# Mutational analysis of a minibinder against an Oscillatoriales protein

The target was a glucose-6-phosphate dehydrogenase NAD-binding domain-containing protein from Oscillatoriales.

Target sequence: MAKTLILHGSSGDLSQRQILPALLILHKTGQLNSMKIIALAMEPWDTDTFASKMWEAMLAKNSVPKGYTESDWLDFVQEKVLYMNLNLEVSDEKQVA

Starting binder sequence: DYFAEILKLIIELPPEKGKSLIMHIFPQREGTDDAMIVNQNDGKTLPLAVSPKVPLKEMKRIVKEEIDKFLA

Structure prediction before any mutation:
């Protein structure tokens, strides 16, 4: 069975300080398995831009897990994350947002 | 990492038989580690108030209690 994590406000403070660093750790330790992450926010970014912006943000907030590299982060994002800019949606879907 | 251990408990929630599990994380308050976890399939919510001031063992116990309520 597939598991999907939908991260709201994915470009924000909690994501930068806690959630994204934690997901990176769990990915590198093999604990995400087949899970995928949908990162939602308002910035007009594609997933690659999200990755570079959040790496910079984690560095600035000193939240990059010790011993982890930008390569580790980019591998995680490439494998697990899809960023969706909410401004591109025509209407909100009937889902818990 | 403290938050990674807590998040691990959330992501280990079992999916319903024959269904994919879709979980939402909503930040609750700026400047805090508070979040609301929502299971899209049944709409049940799990409030998550993480504070590094609380020892990890106690926070795990609290989260496991909330998970039990969530699964009930």
């Amino acid at each position: 069975m597939a598991k999907t994590l939908i991260l709201h406000g994915s470009s924000g403070d909690l994501s930068q300080r806690q959630i994204l660093p934690a997901l990176l750790i769990l990915h590198k330790t093999g604990q995400l398995n087949s899970m995928k992450i949908i990162a939602l926010a308002m910035e007009p970014w594609d997933t690659d831009t999200f990755a570079s912006k959040m790496w910079e943000a984690m560095l600035a907030k000193n939240s990059v897990p010790k011993g982890y590299t930008e390569s580790d982060w980019l591998d995680f994002v490439q494998e697990k994350v899809l960023y969706m800019n909410l401004n591109l949606e025509v209407s909100d879907e009937k889902q818990v947002a | 990492d403290y938050f990674a251990e807590i998040l691990k408990l959330i992501i280990e929630l079992p999916p319903e038989k024959g269904k994919s599990l879709i979980m939402h994380i909503f930040p609750q308050r700026e400047g805090t580690d508070d979040a609301m976890i929502v299971n899209q399939n049944d709409g049940k919510t799990l409030p998550l108030a993480v504070s590094p001031k609380v020892p990890l063992k106690e926070m795990k116990r609290i989260v496991k209690e909330e998970i039990d309520k969530f699964l009930a």

All structures were predicted, and the binding outcomes were computed from them rather than measured.

## 1. Phe3Leu/Leu7Gln

In the binder's first helix, Phe3 lay against target Gln18 and Ile19, and Leu7 against target Leu23 and Leu26. The mutant was predicted to bind far less avidly than its parent, the starting design. No reliable complex emerged, perhaps because one smaller and one polar side chain fitted this largely hydrophobic surface poorly.

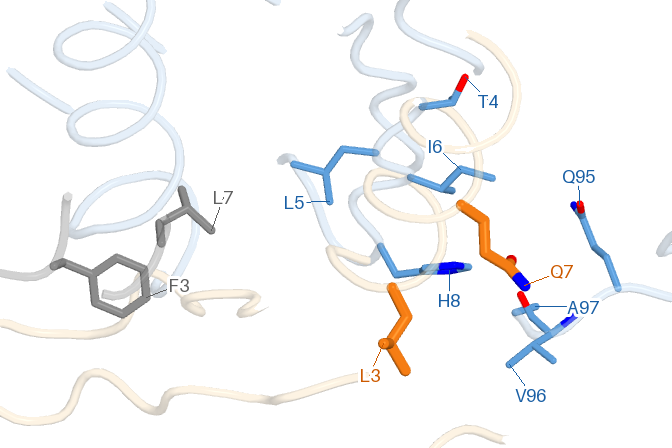
Phe3Leu/Leu7Gln overlaid on the parent's pose, with old side chains gray, new ones orange and target residues, including Leu5, Ile6 and His8, blue. Each close-up shows one of several predicted models, with close polar atoms joined by dashes; the description keeps to bonds found in a majority of the models.

## 2. Pro15Asp/Ser20Asp

Binder Pro15, in the first helix, touched target Met1 and Lys3, while loop residue Ser20 touched target Ala2. Predicted affinity improved, and this design became the parent. Asp15 formed a salt bridge with target Lys3, whereas Asp20 had no stable partner. Charge pairing was the likely benefit, although neither mutation was tested alone.

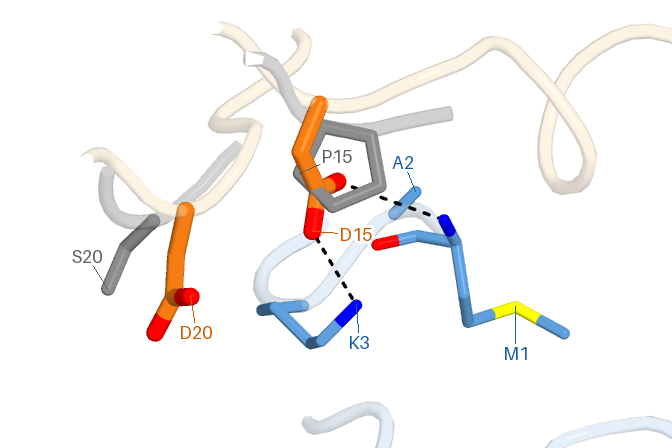
Pro15Asp/Ser20Asp beside target Met1, Ala2 and Lys3.

## 3. Asp1Gly/Glu30Pro

Of these binder loop residues, Asp1 rested on target Ile25 and Glu30 made no lasting contact. With both swapped, the modelled binder bound much like the parent, which was retained. Gly1 only grazed target Ile25, suggesting that this contact mattered little.

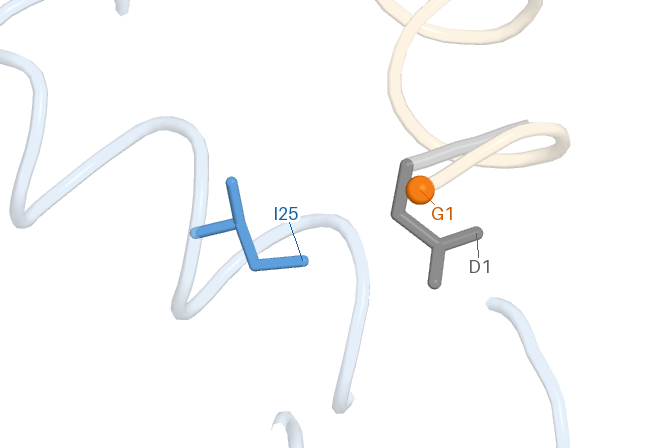
Asp1Gly beside target Ile25.

## 4. Leu13Arg/Leu21Phe/Phe26Leu

In the binder's first strand, Leu21 paired with the backbone of target Thr4 and Phe26 touched target His8; helical Leu13 had no stable contact. The design was evaluated as a far looser binder in the prediction. Yet Phe21 paired with target Ala2 and Thr4, Leu26 still met His8, and Arg13 brushed target Lys3. These contacts did not explain the loss.

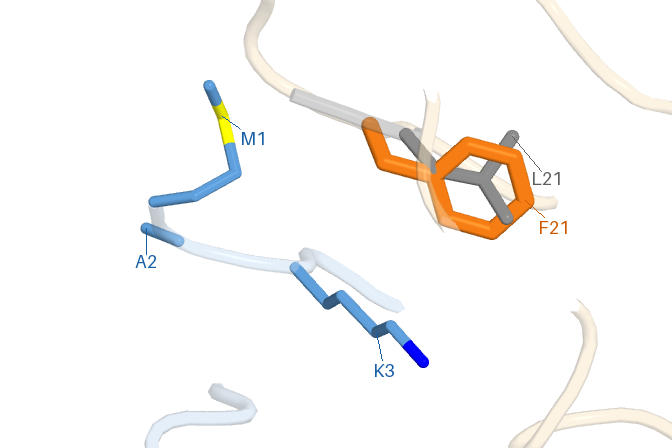
Leu21Phe beside target Met1, Ala2 and Lys3.

## 5. Asp1Val/His24Phe/Ile25Tyr

Binder Asp1 touched target Ile25. In the first strand, His24 touched target Ile6 and hydrogen-bonded to His8, while binder Ile25 paired with both backbones and packed against target Leu5 and Leu7. The mutations were expected to leave the binder far less able to bind. Val1 grazed target Gln18, Phe24 kept only Ile6, and Tyr25 reached target Leu7 and Ile19 but lost its backbone bonds. The bulky tyrosine may have pried the strands apart.

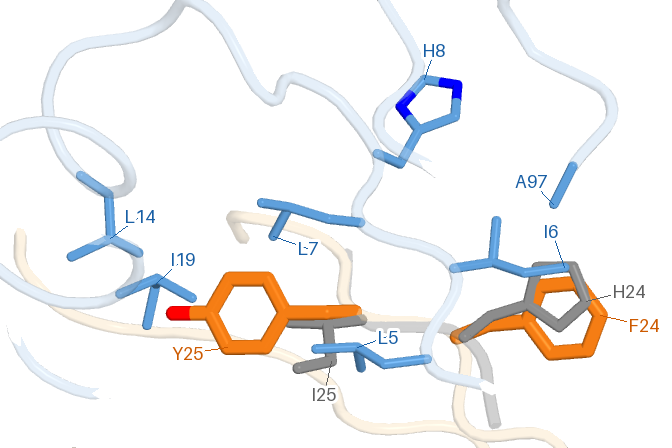
His24Phe/Ile25Tyr near target Leu5, Ile6, Leu7, His8 and Ile19.

## 6. Asp1Gly/Asp68Glu

Binder Asp1 contacted target Ile25; Asp68, in the second helix, had no target partner. The mutant was predicted to bind much less avidly. Neither new residue engaged the target, and the first helix lost packing against target Gln18, Ala22 and Gln31. Since Asp1Gly had been tolerated in design 3, the cause remained unclear.

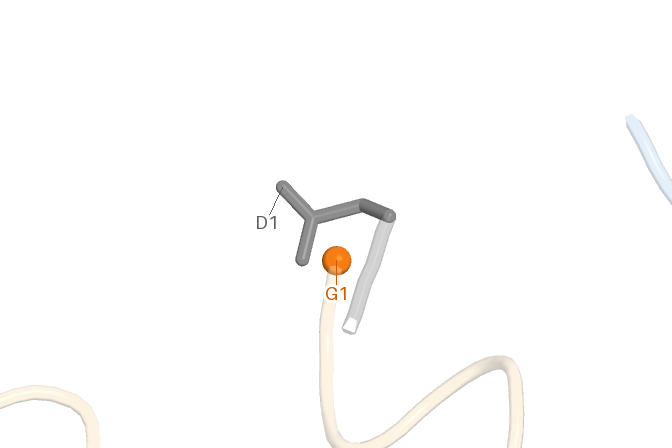
Asp1Gly, with the parent overlaid on the new pose and no target residue near enough to draw.

## 7. Asp1Met/Lys8Gln

Binder Asp1 met target Ile25, and helical Lys8 both packed against and hydrogen-bonded to target Gln31. Computed affinity declined sharply. Met1 moved onto target Ala22, Gln8 kept only the hydrogen bond, and contacts elsewhere were both gained and lost. Lysine's longer chain may have helped seat the helix.

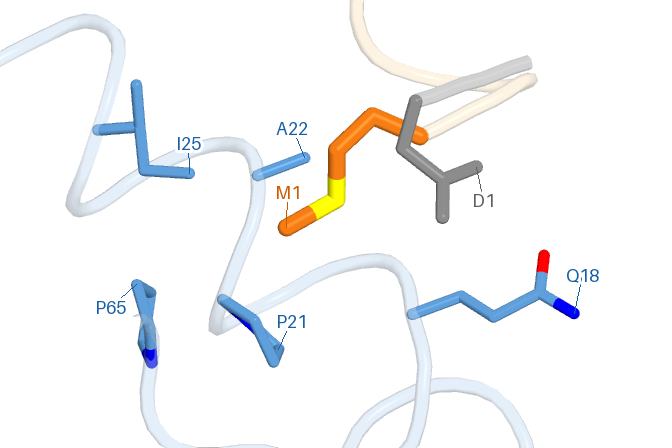
Asp1Met near target Pro21, Ala22 and Ile25, with the parent overlaid on the new pose.

## 8. Ile11Leu/Ile22Tyr/Met23Gln

The binder's helical Ile11 touched target Met35; in its first strand, Ile22 touched target Ile6 and Met23 paired with target Thr4 and Ile6. With these swaps, it ended up a far weaker binder in the model. No dependable pose was found. Replacing three hydrophobic side chains together may have disturbed the packing of helix and strand.

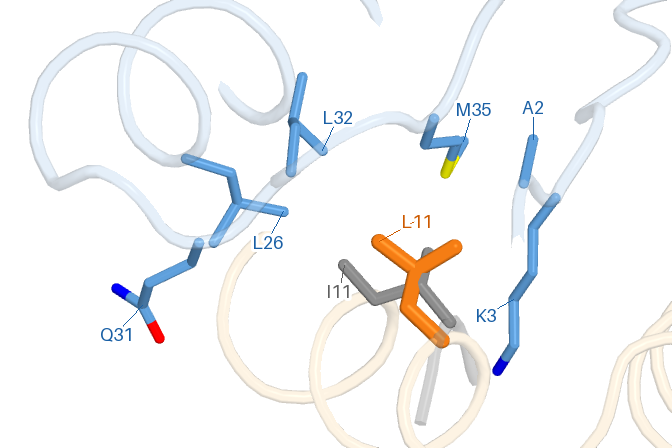
Ile11Leu near target Lys3, Leu26, Leu32 and Met35.

## 9. His24Val/Asp33Asn

Binder His24 hydrogen-bonded to target His8, while loop residue Asp33 formed a salt bridge with target Arg17 and a hydrogen bond with Gln18. The resulting design was predicted to be a much looser binder. The pose shifted, with Val24 touching only target Ile6 and Asn33 skimming target Leu14. Losing both a hydrogen-bonding ring and a negative charge probably removed two polar anchors.

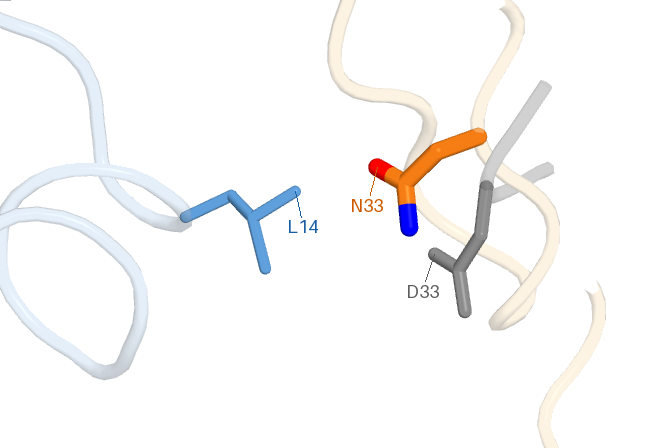
Asp33Asn near target Leu14, with the parent overlaid on the new pose.

## 10. Ala4Phe/Leu7Gln/Phe26Met

Binder Ala4 nestled among target Ala22, Ile25 and Leu26, binder Leu7 met target Leu23 and Leu26, and Phe26 met target His8. The variant was expected to be far less able to bind. In a shifted pose, Phe4 had no stable contact, Gln7 touched target Leu26 and hydrogen-bonded to Gln31, and Met26 retained His8. Bulk at position 4 and polarity at 7 plausibly displaced the helix.

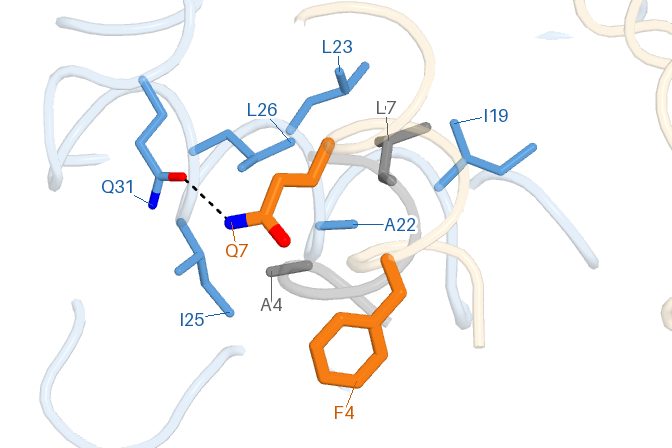
Ala4Phe/Leu7Gln near target Ala22, Leu23, Ile25, Leu26 and Gln31.

## 11. Phe3His/Leu13Arg/Ile25Ala

Binder Phe3 covered target Gln18 and Ile19, binder Ile25 covered target Leu5 and Leu7, and Leu13 lacked a partner. The mutant was predicted to bind far less avidly than the parent. It could not be placed reliably, possibly because helix and strand both gave up hydrophobic surface.

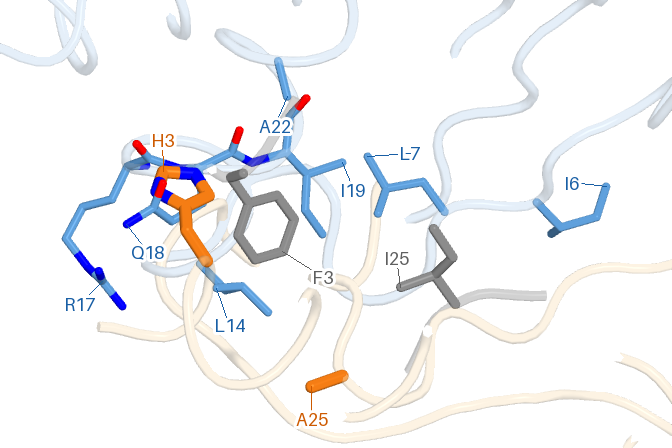
Phe3His/Ile25Ala overlaid on the parent's pose, near target Leu7, Gln18 and Ile19.

## 12. Phe26Gly/Asp34Trp

Binder Phe26 lay on target His8, and loop residue Asp34 brushed target Leu14. Modelled affinity declined. Trp34 packed against Leu14, but Gly26 made only glancing contacts, and binder Asp33 lost its bonds to target Arg17 and Gln18. The added hydrophobic contact apparently did not offset these losses.

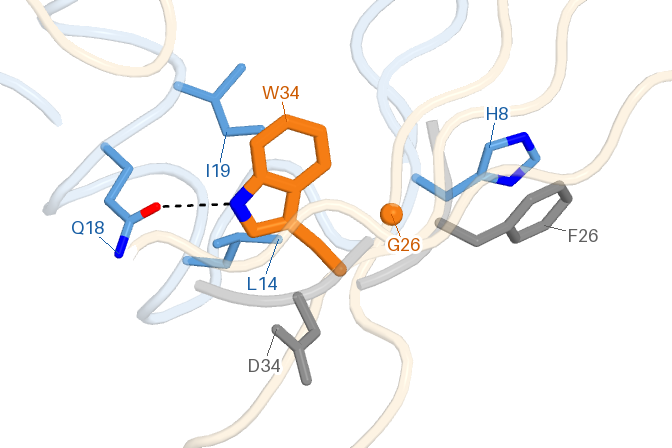
Phe26Gly/Asp34Trp near target His8, Leu14, Gln18 and Ile19.

## 13. Leu7Phe/Ile37Leu

Binder Leu7 touched target Leu23 and Leu26; Ile37, in the second strand, had no target partner. The swaps yielded a much weaker predicted binder. Phe7 additionally reached target Leu5, Ile19 and Ala22, but the backbone pairing with target Thr4 and the salt bridge to Arg17 disappeared. The larger ring may have acted as a wedge.

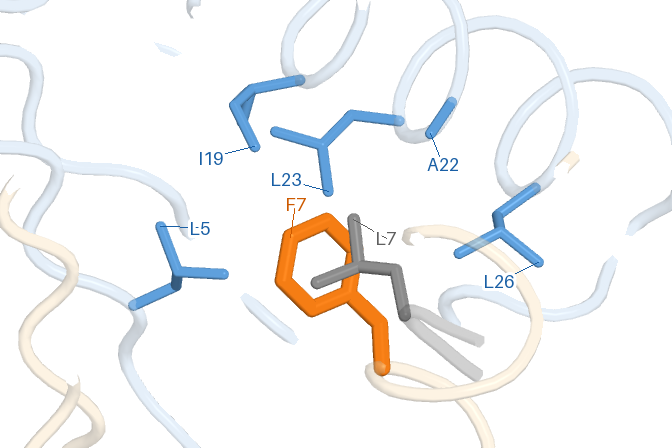
Leu7Phe among target Leu5, Ile19, Ala22, Leu23 and Leu26.

## 14. Pro14Phe/Pro47Tyr/Glu58Lys

These residues, in the binder's first helix, third strand and second helix respectively, made no lasting target contact. The resulting design was predicted to bind far more tightly and became the parent. Phe14 only brushed target Met1 and Lys3, and the other two remained without partners. Nearby, binder Ile11 gained packing against target Lys3, and Asp15 a hydrogen bond to target Asn33. Replacing prolines may have allowed a more regular backbone, but no single mutation could be credited.

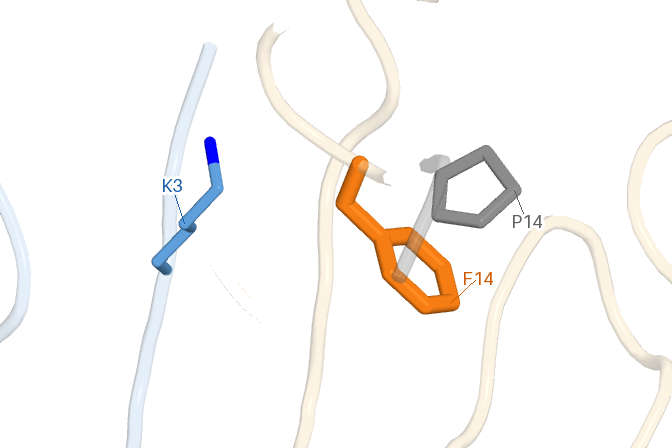
Pro14Phe beside target Lys3.

## 15. Asp1Tyr/Thr32Val

Binder Asp1 now rested on target Ala22 and Ile25, and loop residue Thr32 grazed target Arg17. The mutations were expected to leave the binder much less able to bind. Tyr1 touched target Ile25 and Pro65, while Val32 had no stable contact. These modest changes did not account for so large a decline.

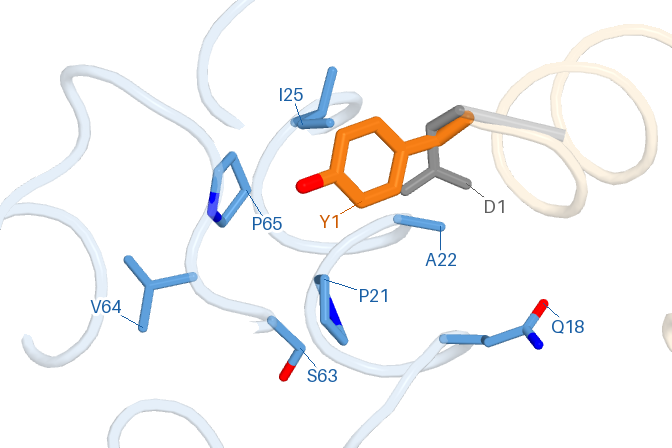
Asp1Tyr near target Ala22, Ile25 and Pro65.

## 16. Ile11Leu/Ile25Lys/Asp33Pro

Binder Ile11 touched target Lys3 and Met35, binder Ile25 sat among target Leu5, Leu7 and Ile19, and Asp33 held target Arg17 and Gln18. The mutant was predicted to bind far less avidly. The pose shifted: Leu11 kept Met35, but Lys25 lost the strand pairing and Pro33 the salt bridge. A charge in a hydrophobic site and the missing carboxylate probably both contributed.

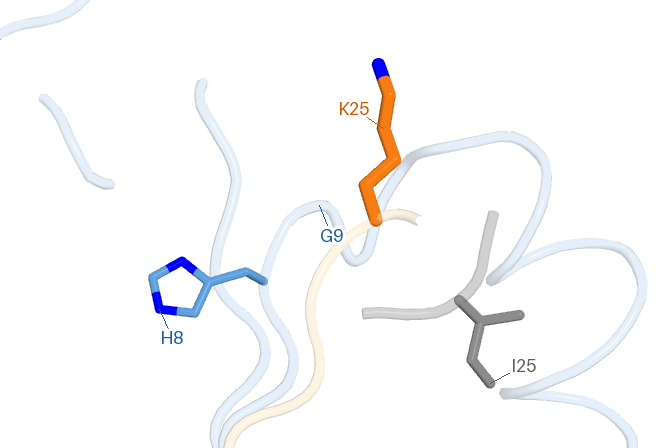
Ile25Lys near target His8 and Gly9, with the parent overlaid on the new pose.

## 17. Asp1Leu/Ile22Ser/Asp34Glu

Binder Asp1 contacted target Ala22 and Ile25, Ile22 skimmed target Thr4 and Ile6, and Asp34 skimmed target Leu14. Computed affinity held roughly steady, and the parent was kept. Leu1 added target Pro21, while Ser22 and Glu34 made only faint contacts, consistent with all three positions being peripheral.

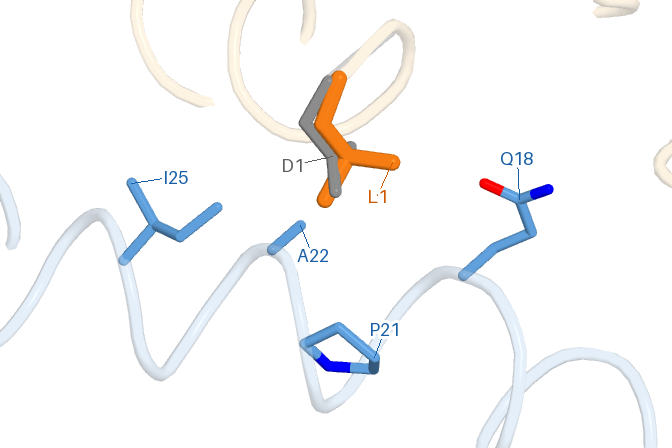
Asp1Leu near target Gln18, Pro21, Ala22 and Ile25.

## The final design and the target's preferences

Design 14 was the best overall, carrying Pro14Phe/Pro15Asp/Ser20Asp/Pro47Tyr/Glu58Lys. Its interface was modelled with confidence, and it was predicted to bind far better than the start.

Final binder sequence: DYFAEILKLIIELFDEKGKDLIMHIFPQREGTDDAMIVNQNDGKTLYLAVSPKVPLKKMKRIVKEEIDKFLA

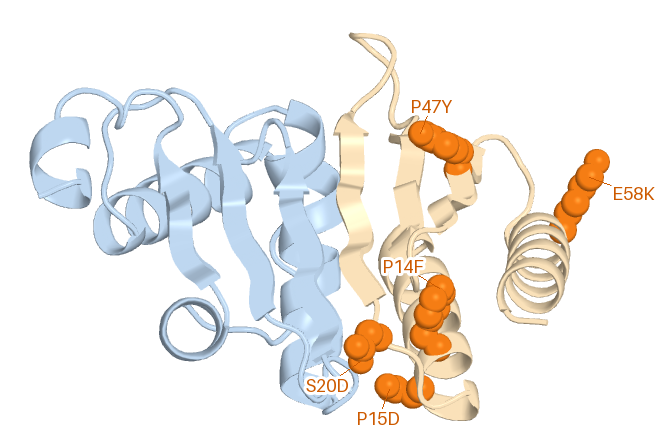
The final complex, with the target pale blue, the binder pale orange and side chains differing from the start as orange spheres.

The predictions favored a binder strand whose positions 21, 23 and 25 paired with the target backbone from Ala2 to His8, with a hydrogen-bonding histidine at 24 and a hydrophobic isoleucine at 25. In the binder's first helix, they favored an aromatic Phe3, a small Ala4, aliphatic Leu7 and Ile11, and a long Lys8. Acidic residues at binder positions 15 and 33 complemented target Lys3 and Arg17.

The predictions disfavored designs with bulk at binder position 4, polar or larger residues at 7, tyrosine, alanine or lysine at 25, or no charge at 33. Extra contacts alone did not ensure improvement, and the large predicted gain came from residues that scarcely met the target. Because every design combined mutations, these preferences remained inferences.